# Designing a minibinder against an archaeal DUF2240 family protein

The target was a DUF2240 family protein from Archaea, possibly a single domain of it.

Target sequence: MADTRDELAGVVDLFDGLARDELEQALVELAFKQGKEVEREAFAAEIERAVEAYYLVEAETDDDDGRDGDDSDRDAESVLVAGPAAFPTVPENGEDLPHILDVPDRELDREGLGESVAERLREEARTIAAAGDAERARELLDVSYDLEAWAPVEADDVRETLDRAFE

Starting binder sequence: SISEEVKELLRRAREIARSGGSDEAIEALVEEYYRKLRGSRRALDEVKDAARYYYALIYETKDPEEKEIYRIIYLILFMLARKLRR

A model of the two together, with the target as the first chain:
């Protein structure tokens, strides 16, 4: 049985990345095909839990260098992609979604993505180690290994930081 | 040798992927190579290197059939890497 977060990553992966509102709309369409009730706030909460768990990560588009100062909607172009913790798994009926949704083609900066996620993980590890939160530290340890299988980065420093949460 | 075992793993993973990547075939290959490679840090490192290579190929490739082959190979390597690190 596939993890819900793996299925979120699978839906995102069908499009090579989706903004949050696009992923919410994809889940709405999927729920209709499955005969389920649609609760957008619940979908948004599931997406944020998947982001917190590194099943989804944020990527920048190549055009996302920004022309200075003229568009306050820049965050709407923050794109989610499958993260290091996920086994992206297309849910039943999900394979039809690219024929239903009108999602813009995007070029993502995947070359910088591994280092961006590693830096996010380093900062979170420092916070968790300072708090002594051993349960979260164990979760982040697992993410650190997944990250090294997902991108060409080294996470030994993350694991050294997290070890302090267990002292 | 570990390198020869990983090369054979990759050859068999590609065969499974070209045959459609049934869950049963994937799980069987992962379990077989877990048994062969468990306890070897070098094997874990090589499997992780291969996983990173195929993950990158998924997103560099535009052909849907090739993309799906790379996804299945990556899935096998990722599942195996998770088992080997324990």
């Amino acid at each position: 049985m596939a993890d819900t977060r793996d299925e979120l990553a699978g839906v995102v992966d069908l499009f090579d990345g989706l903004a949050r509102d696009e992923l919410e709309q994809a889940l709405v369409e999927l729920a209709f095909k499955q005969g389920k009730e649609v609760e957008r706030e619940a979908f948004a909460a599931e997406i944020e839990r998947a982001v917190e768990a590194y099943y989804l990560v944020e990527a920048e588009t190549d055009d996302d260098d920004g022309r200075d100062g003229d568009d306050s909607d820049r965050d709407a172009e923050s794109v989610l992609v499958a993260g290091p913790a996920a086994f992206p798994t297309v849910p039943e009926n999900g394979e039809d979604l690219p024929h239903i949704l009108d999602v813009p083609d995007r070029e993502l900066d995947r070359e910088g993505l591994g280092e961006s996620v590693a830096e996010r993980l380093r900062e979170e590890a420092r916070t968790i180690a300072a708090a002594g939160d051993a349960e979260r530290a164990r979760e982040l340890l697992d993410v650190s290994y997944d990250l090294e299988a997902w991108a060409p980065v080294e996470a030994d420093d993350v694991r050294e930081t997290l070890d302090r949460a267990f002292e | 040798s570990i390198s020869e075992e990983v090369k054979e793993l990759l050859r068999r993973a590609r065969e499974i992927a070209r045959s459609g990547g049934s869950d049963e075939a994937i799980e069987a290959l992962v379990e077989e190579y877990y048994r062969k490679l468990r306890g070897s840090r070098r094997a874990l490192d090589e499997v992780k290197d291969a996983a990173r290579y195929y993950y990158a190929l998924i997103y560099e490739t535009k052909d849907p059939e090739e993309k799906e082959i790379y996804r299945i190979i990556y899935l096998i390597l990722f599942m195996l890497a998770r088992k080997l690190r324990r």

Every structure and outcome described here was computed, and none was measured in an experiment.

## Binder helices 3 and 4

Round 1 changed the binder's Y to W at position 59 and R to H at position 82, and the pair ranked lower than the starting design. These positions lay on helices 3 and 4, respectively. Neither design could be placed reliably on the target, so there were no trustworthy contacts to explain the difference. The starting design remained the baseline.

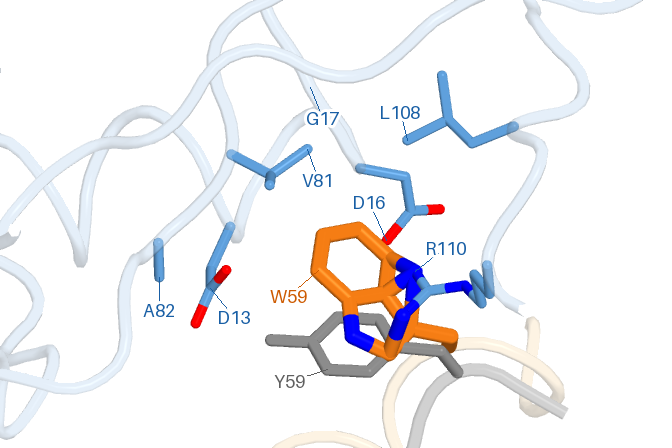
Y to W at binder position 59, near target D13, D16 and R110, with the old side chain in gray, the new one in orange and target residues in blue. Each close-up shows one of several predicted models, with close polar atoms joined by dashes; only those that persist from model to model count as bonds in the text.

In round 2, Y to Q at position 59 was predicted to be harmful. Glutamine kept a polar tip but gave up the aromatic ring. The binder's placement was still uncertain, leaving the cause open, and the mutation was dropped.

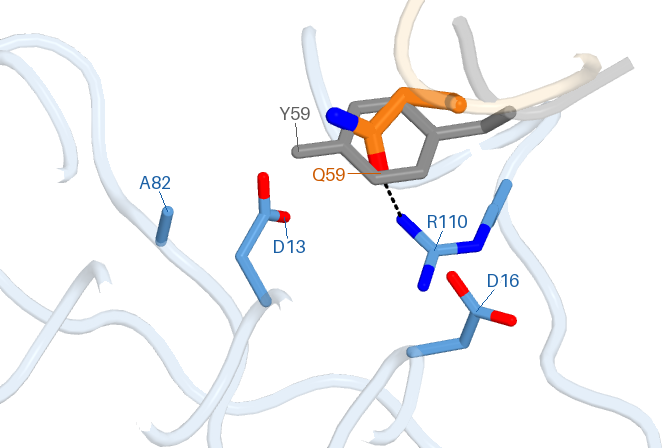
Y to Q at binder position 59, with target D13, D16, A82 and R110.

Round 3 tried Y to L at position 74, on helix 4, which also ranked lower. A smaller, purely hydrophobic side chain brought no dependable docking arrangement, so contacts again offered no explanation. Y74 stayed.

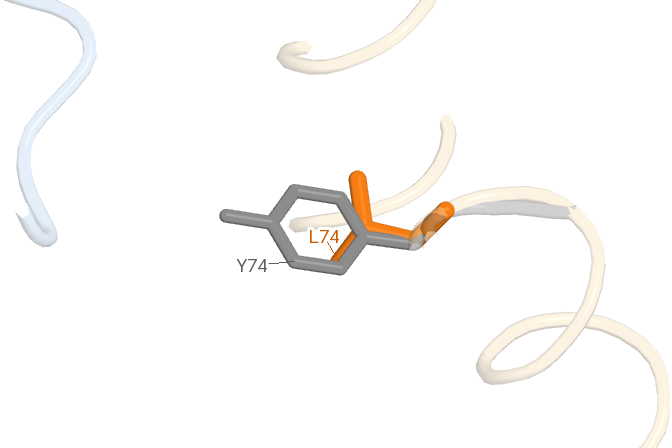
Y to L at binder position 74, with the old binder superimposed on the new pose and no target residue close enough to draw.

Round 4 combined K to R at position 48 with A to F at position 81, and the design ranked far higher. A well-defined complex now emerged. On binder helix 3, R48 lay against target E148 and A149, while on helix 4, F81 rested on target Y145 and A149. Both binder helices thus met the same target helix.

Alanine's small side chain leaves room for a partner to approach closely, and a phenyl ring can cover both it and a neighbouring tyrosine. That burial may have helped to fix the binder in place, although the two mutations arrived together and neither could be credited alone. Both entered the baseline.

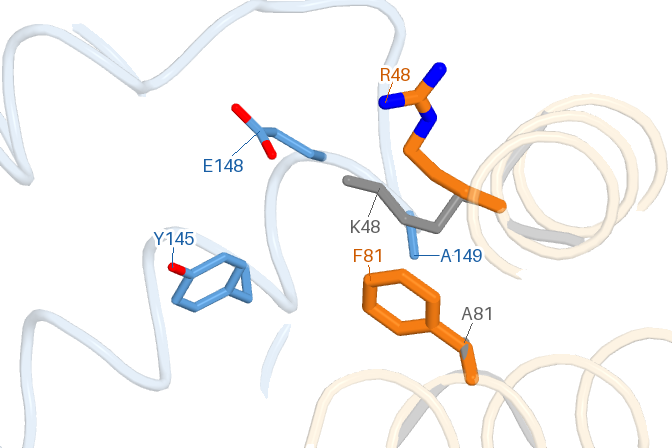
K to R at binder position 48 and A to F at position 81, with target Y145, E148 and A149.

## The target surface around A149 and W150

In round 5, R to H at position 52 was predicted to be very harmful. From helix 3, the binder's R52 had hydrogen-bonded to the backbone of target E148, A151 and V153 and lain against E148, A149, A151 and P152. Its own backbone had also bonded to that of target A149. With histidine, the complex could no longer be modelled with confidence. Arginine is long and offers several hydrogen-bond donors to backbone carbonyls, and this particular baseline may have depended on that reach. R52 was retained.

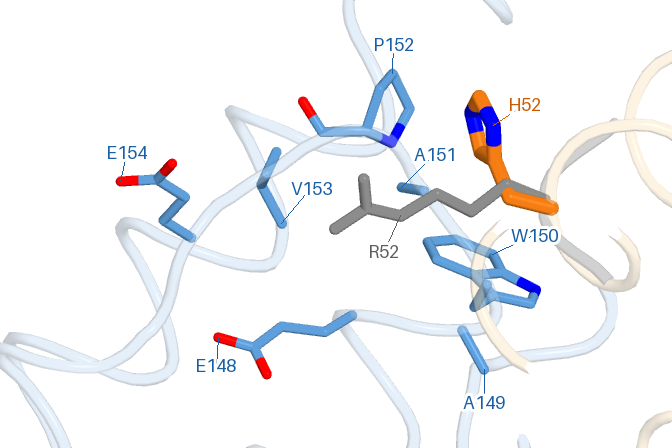
R to H at binder position 52, beside the target stretch from E148 to E154.

Y to N at position 55, in round 6, ranked far higher than the baseline. The tyrosine, on binder helix 3, had leaned on target W150 and hydrogen-bonded to it and to the backbone of target A82. Asparagine instead bonded to the backbone of W150, and binder A51 came into contact with target A149. The shorter side chain plausibly let the helix settle closer while its amide found a backbone partner. A large residue with many contacts is not necessarily the best fit. N55 was carried forward.

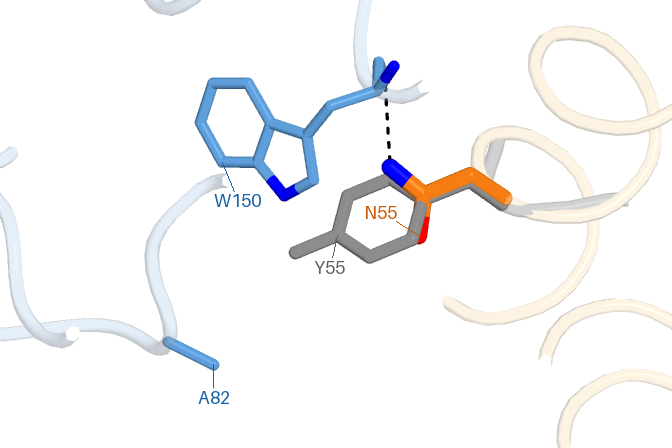
Y to N at binder position 55, with target A82 and W150.

Round 7 paired I to V at position 26 with R to H at position 52, and the result ranked lower. Position 26, on binder helix 2, had no consistent contact with the target in either form. H52 still touched target A149, A151 and P152, but the hydrogen bonds at this position were gone, as was the arginine's salt bridge to target E154. Binder R48 also lost target A149, and binder R85 lost its salt bridge to target D146. These losses suggested a looser fit, and neither mutation was kept.

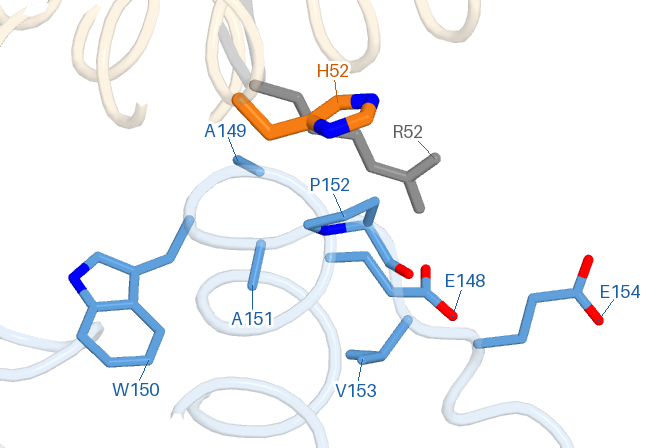
R to H at binder position 52, with target residues including A149, A151, P152 and E154.

## The target's F87 loop and the rest of the binding face

Round 8 changed F to Y at position 78, a mutation predicted to be harmful. On binder helix 4, F78 had nestled against target F87, D146 and A149. Tyrosine exchanged those contacts for a hydrogen bond to the backbone of target A85. Elsewhere, binder M79 left target F87, binder K67 lost its salt bridge to target D16, and binder R71 lost its bond to the backbone of target D13. Accommodating the added hydroxyl may have displaced helix 4, costing more than the new bond returned. The baseline was unchanged.

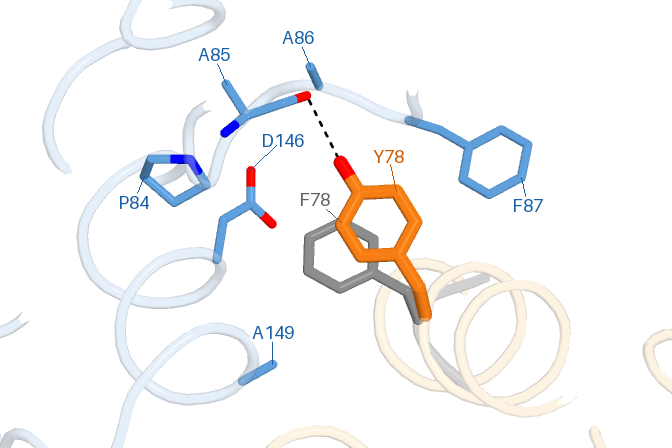
F to Y at binder position 78, with target A85, F87, D146 and A149.

In round 9, S to A at position 19 together with R to H at position 52 ranked lower. Position 19, on binder helix 1, stayed clear of steady target contact. H52 behaved as in round 7, and the same contacts of binder R48 and R85 disappeared. Seeing this pattern with two different companion mutations pointed to the histidine as the likely cause in this baseline. Both mutations were discarded.

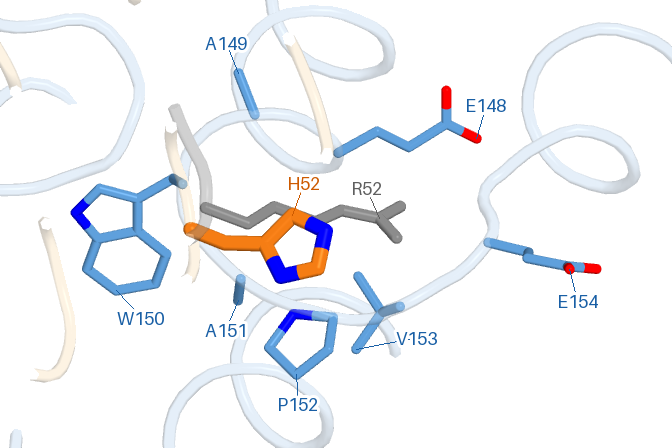
R to H at binder position 52, alongside target E148 through E154.

Round 10 brought Y to Q at position 59 and M to V at position 79, and the combination was predicted to be harmful. Binder Y59 had hydrogen-bonded to target D13 and lain against D13 and R110. Glutamine touched and bonded to R110 but let go of D13. On helix 4, binder M79 had reached target F87, whereas valine made no lasting contact. The contacts of binder A51 with target A149 and binder R71 with the target D13 backbone also vanished. Either mutation could have been responsible, and neither was adopted.

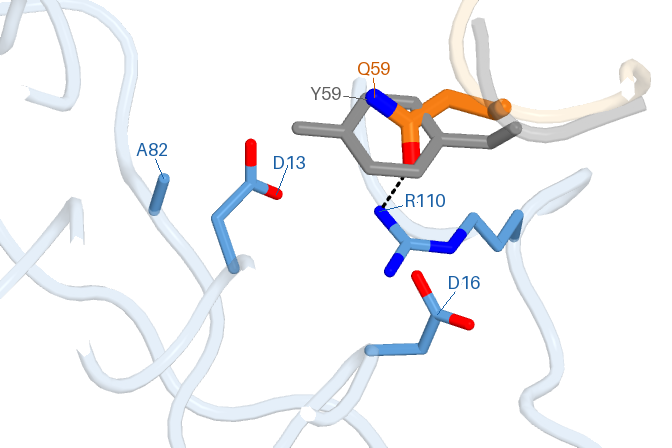
Y to Q at binder position 59, shown with target D13, D16, A82 and R110.

Round 11 made three mutations, N to D at position 55, R to L at position 82 and R to K at position 85, and ranked far lower. The variant had no reliable placement. In the baseline, binder R82 had formed a salt bridge with target D146, bonded to the backbone of target A85 and touched target F87. Binder R85, also on helix 4, had paired with target D142 and D146 and rested on Y145.

Leucine removed a positive charge facing acidic residues, lysine offered fewer hydrogen-bonding options, and aspartate lacked the amide donor that N55 may have used at target W150. Their separate effects could not be distinguished, and all were rejected.

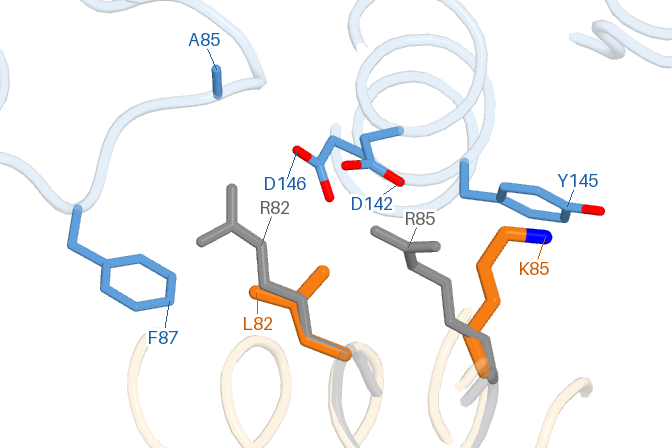
R to K at binder position 85 and R to L at position 82, superimposed on the earlier pose, with target A85, F87, D142, Y145 and D146.

Round 12 tested R to I at position 82 alone, and it ranked lower. Isoleucine only grazed target D146 and could supply neither the salt bridge nor the hydrogen bond to target A85. Binder R85 lost its own bridge to D146, binder R48 left target A149, and binder R52 no longer lay against target E148. This single mutation supported the inference that R82 helped to position the wider interface, and the arginine stayed.

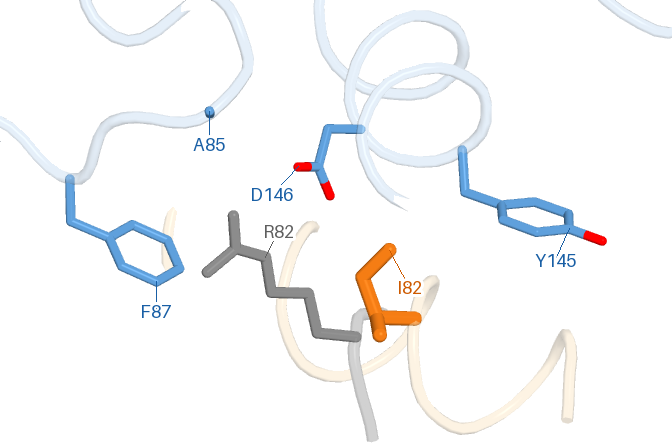
R to I at binder position 82, with target A85, F87, Y145 and D146.

Round 13 joined R to H at position 52, F to L at position 78 and M to A at position 79, and the set was predicted to be helpful. This time binder H52 preserved the backbone-to-backbone bond with target A149 and fitted against A149, W150, A151 and P152. Binder L78 and A79 both still touched target F87, although L78 did not reach D146 or A149. Binder Y59 gained contact with target D16, while binder R71 lost its bond to the target D13 backbone.

The smaller side chains on helix 4 may have allowed a seating that suited histidine, which had fared poorly in three earlier designs. No variant isolated their contributions, but the comparison showed why a residue must be judged with its neighbours. All three mutations joined the baseline.

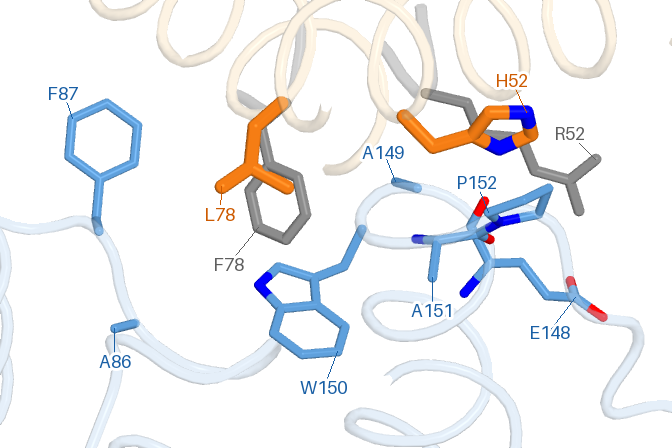
R to H at binder position 52 and F to L at position 78, with target F87 and the stretch from E148 to P152.

## The target's acidic residues and the A149 patch

In round 14, H to F at position 52 with R to F at position 82 ranked far lower. The model no longer settled on a credible complex. Phenylalanine at binder position 82 could not replace the arginine's bonds to target D146 and A85, and at position 52 it put a larger, nonpolar ring beside the target backbone. Either might have upset the fit, so the baseline stood.

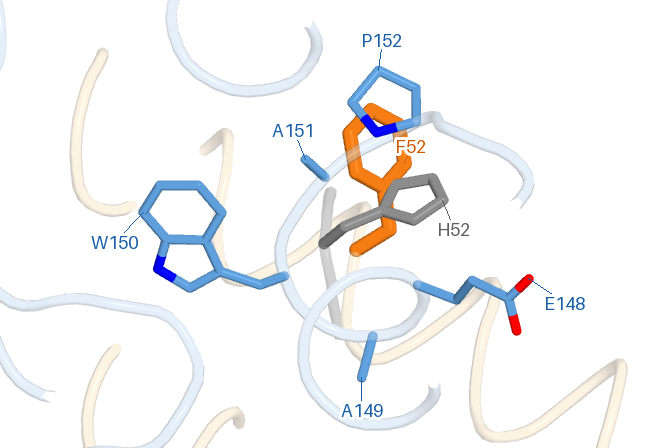
H to F at binder position 52, with target E148, A149, W150, A151 and P152.

K to F at position 67, in round 15, was predicted to be very harmful. The lysine, on binder helix 4, had formed a salt bridge with target D16, whereas phenylalanine merely brushed target D13. Farther away, binder R48 lost target A149, and binder H52 lost both its backbone bond to A149 and its contact with target W150. An uncharged ring was a poor partner for these aspartates, and the distant losses suggested that K67 had steadied the whole binder. It was kept.

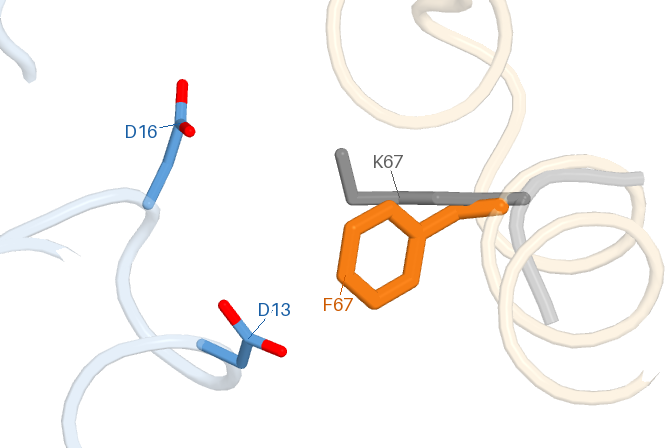
K to F at binder position 67, with target D13 and D16.

Round 16 changed A to V at position 51, H to M at position 52 and Y to L at position 59, all on helix 3, and the design ranked far lower. Binder V51 still touched target A149. Binder M52 kept target A149, A151 and P152 but lost W150 and the backbone bond. Binder L59 retained only target R110, giving up D13 and D16. The missing tyrosine hydroxyl and possible crowding by valine were both plausible causes, and none of the mutations was carried forward.

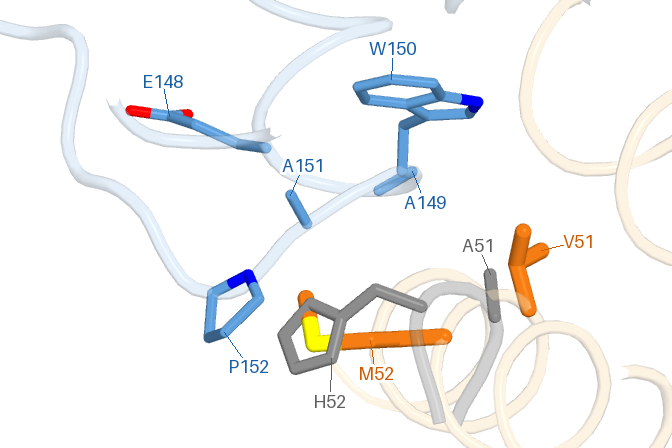
H to M at binder position 52 and A to V at position 51, with target E148 through P152.

For round 17, the mutations were N to P at position 55, L to V at position 75 and R to D at position 85, together predicted to be very harmful. The binder's placement became uncertain. Proline could not make the asparagine's side-chain bond to target W150 and tends to disrupt helices. Valine shortened a helix 4 side chain that had touched target F87, and aspartate put a negative charge where arginine had paired with target D142. With the blame unresolved, all three were dropped.

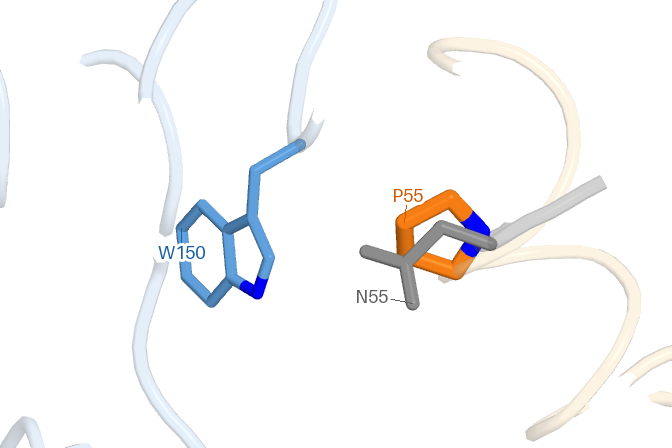
N to P at binder position 55, superimposed on the earlier pose, with target W150.

Round 18 tried R to K at position 48, A to G at position 51 and R to K at position 82, and ranked far lower. Binder K48 kept target E148 but lost A149, as did binder G51. Binder K82 only skimmed target P84, A85, A86 and D146, without the arginine's salt bridge or hydrogen bond. Binder H52 traded its backbone-to-backbone bond for a different hydrogen bond to the target A149 backbone and left W150, while binder Y59 no longer lay against target D13. Charge was conserved, so side-chain shape or glycine's flexibility probably mattered. The baseline was retained.

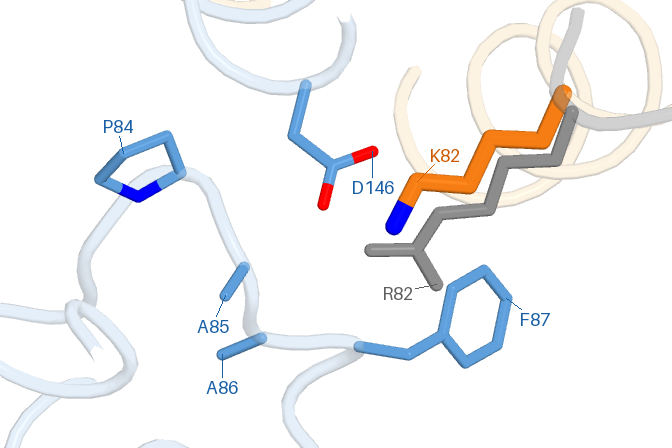
R to K at binder position 82, with target P84, A85, A86, F87 and D146.

## The interface as a whole

The best design was the one from round 13, which ranked far higher than the start and had a confidently predicted interface. It carried the new residues R48, H52, N55, L78, A79 and F81.

Final binder sequence: SISEEVKELLRRAREIARSGGSDEAIEALVEEYYRKLRGSRRALDEVRDAAHYYNALIYETKDPEEKEIYRIIYLILLALFRKLRR

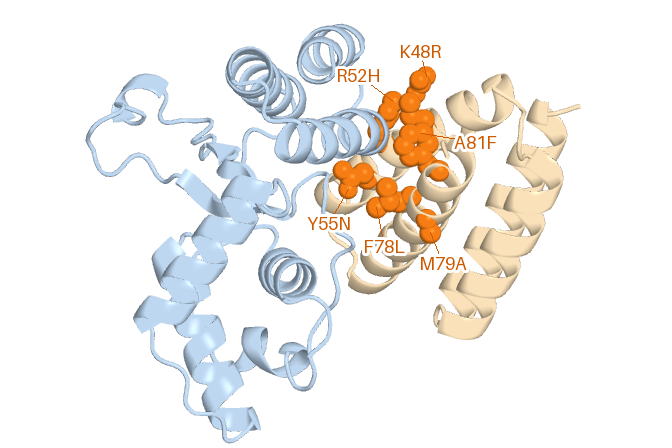
The whole final complex, with the target in pale blue, the binder in pale orange and side chains that differ from the start as orange spheres.

The predictions favored a close fit around target A149, provided by binder R48, a small A51 and the aromatic F81, which also covered target Y145. A short amide at binder position 55 suited the backbone of target W150. Position 52 depended on context: histidine was favored over arginine only in the company of L78 and A79. Those two residues and binder L75 gave target F87 a nonpolar surface to rest on.

Around that centre, the predictions favored positive side chains opposite the target's aspartates: binder K67 with target D16, R71 with D13, R82 with D146 and R85 with D142. Binder Y59 spanned target D13, D16 and R110 with its ring and hydroxyl.

The clearest things to avoid, from single mutations, were hydrophobic replacements for binder K67 or R82 and tyrosine at position 55 or 78. Designs that replaced Y59 or A51, or put lysine or aspartate in place of the interface arginines, also ranked lower, though mostly with other mutations present. Overall, the predictions favored a snug, largely nonpolar centre held by backbone hydrogen bonds and flanked by salt bridges.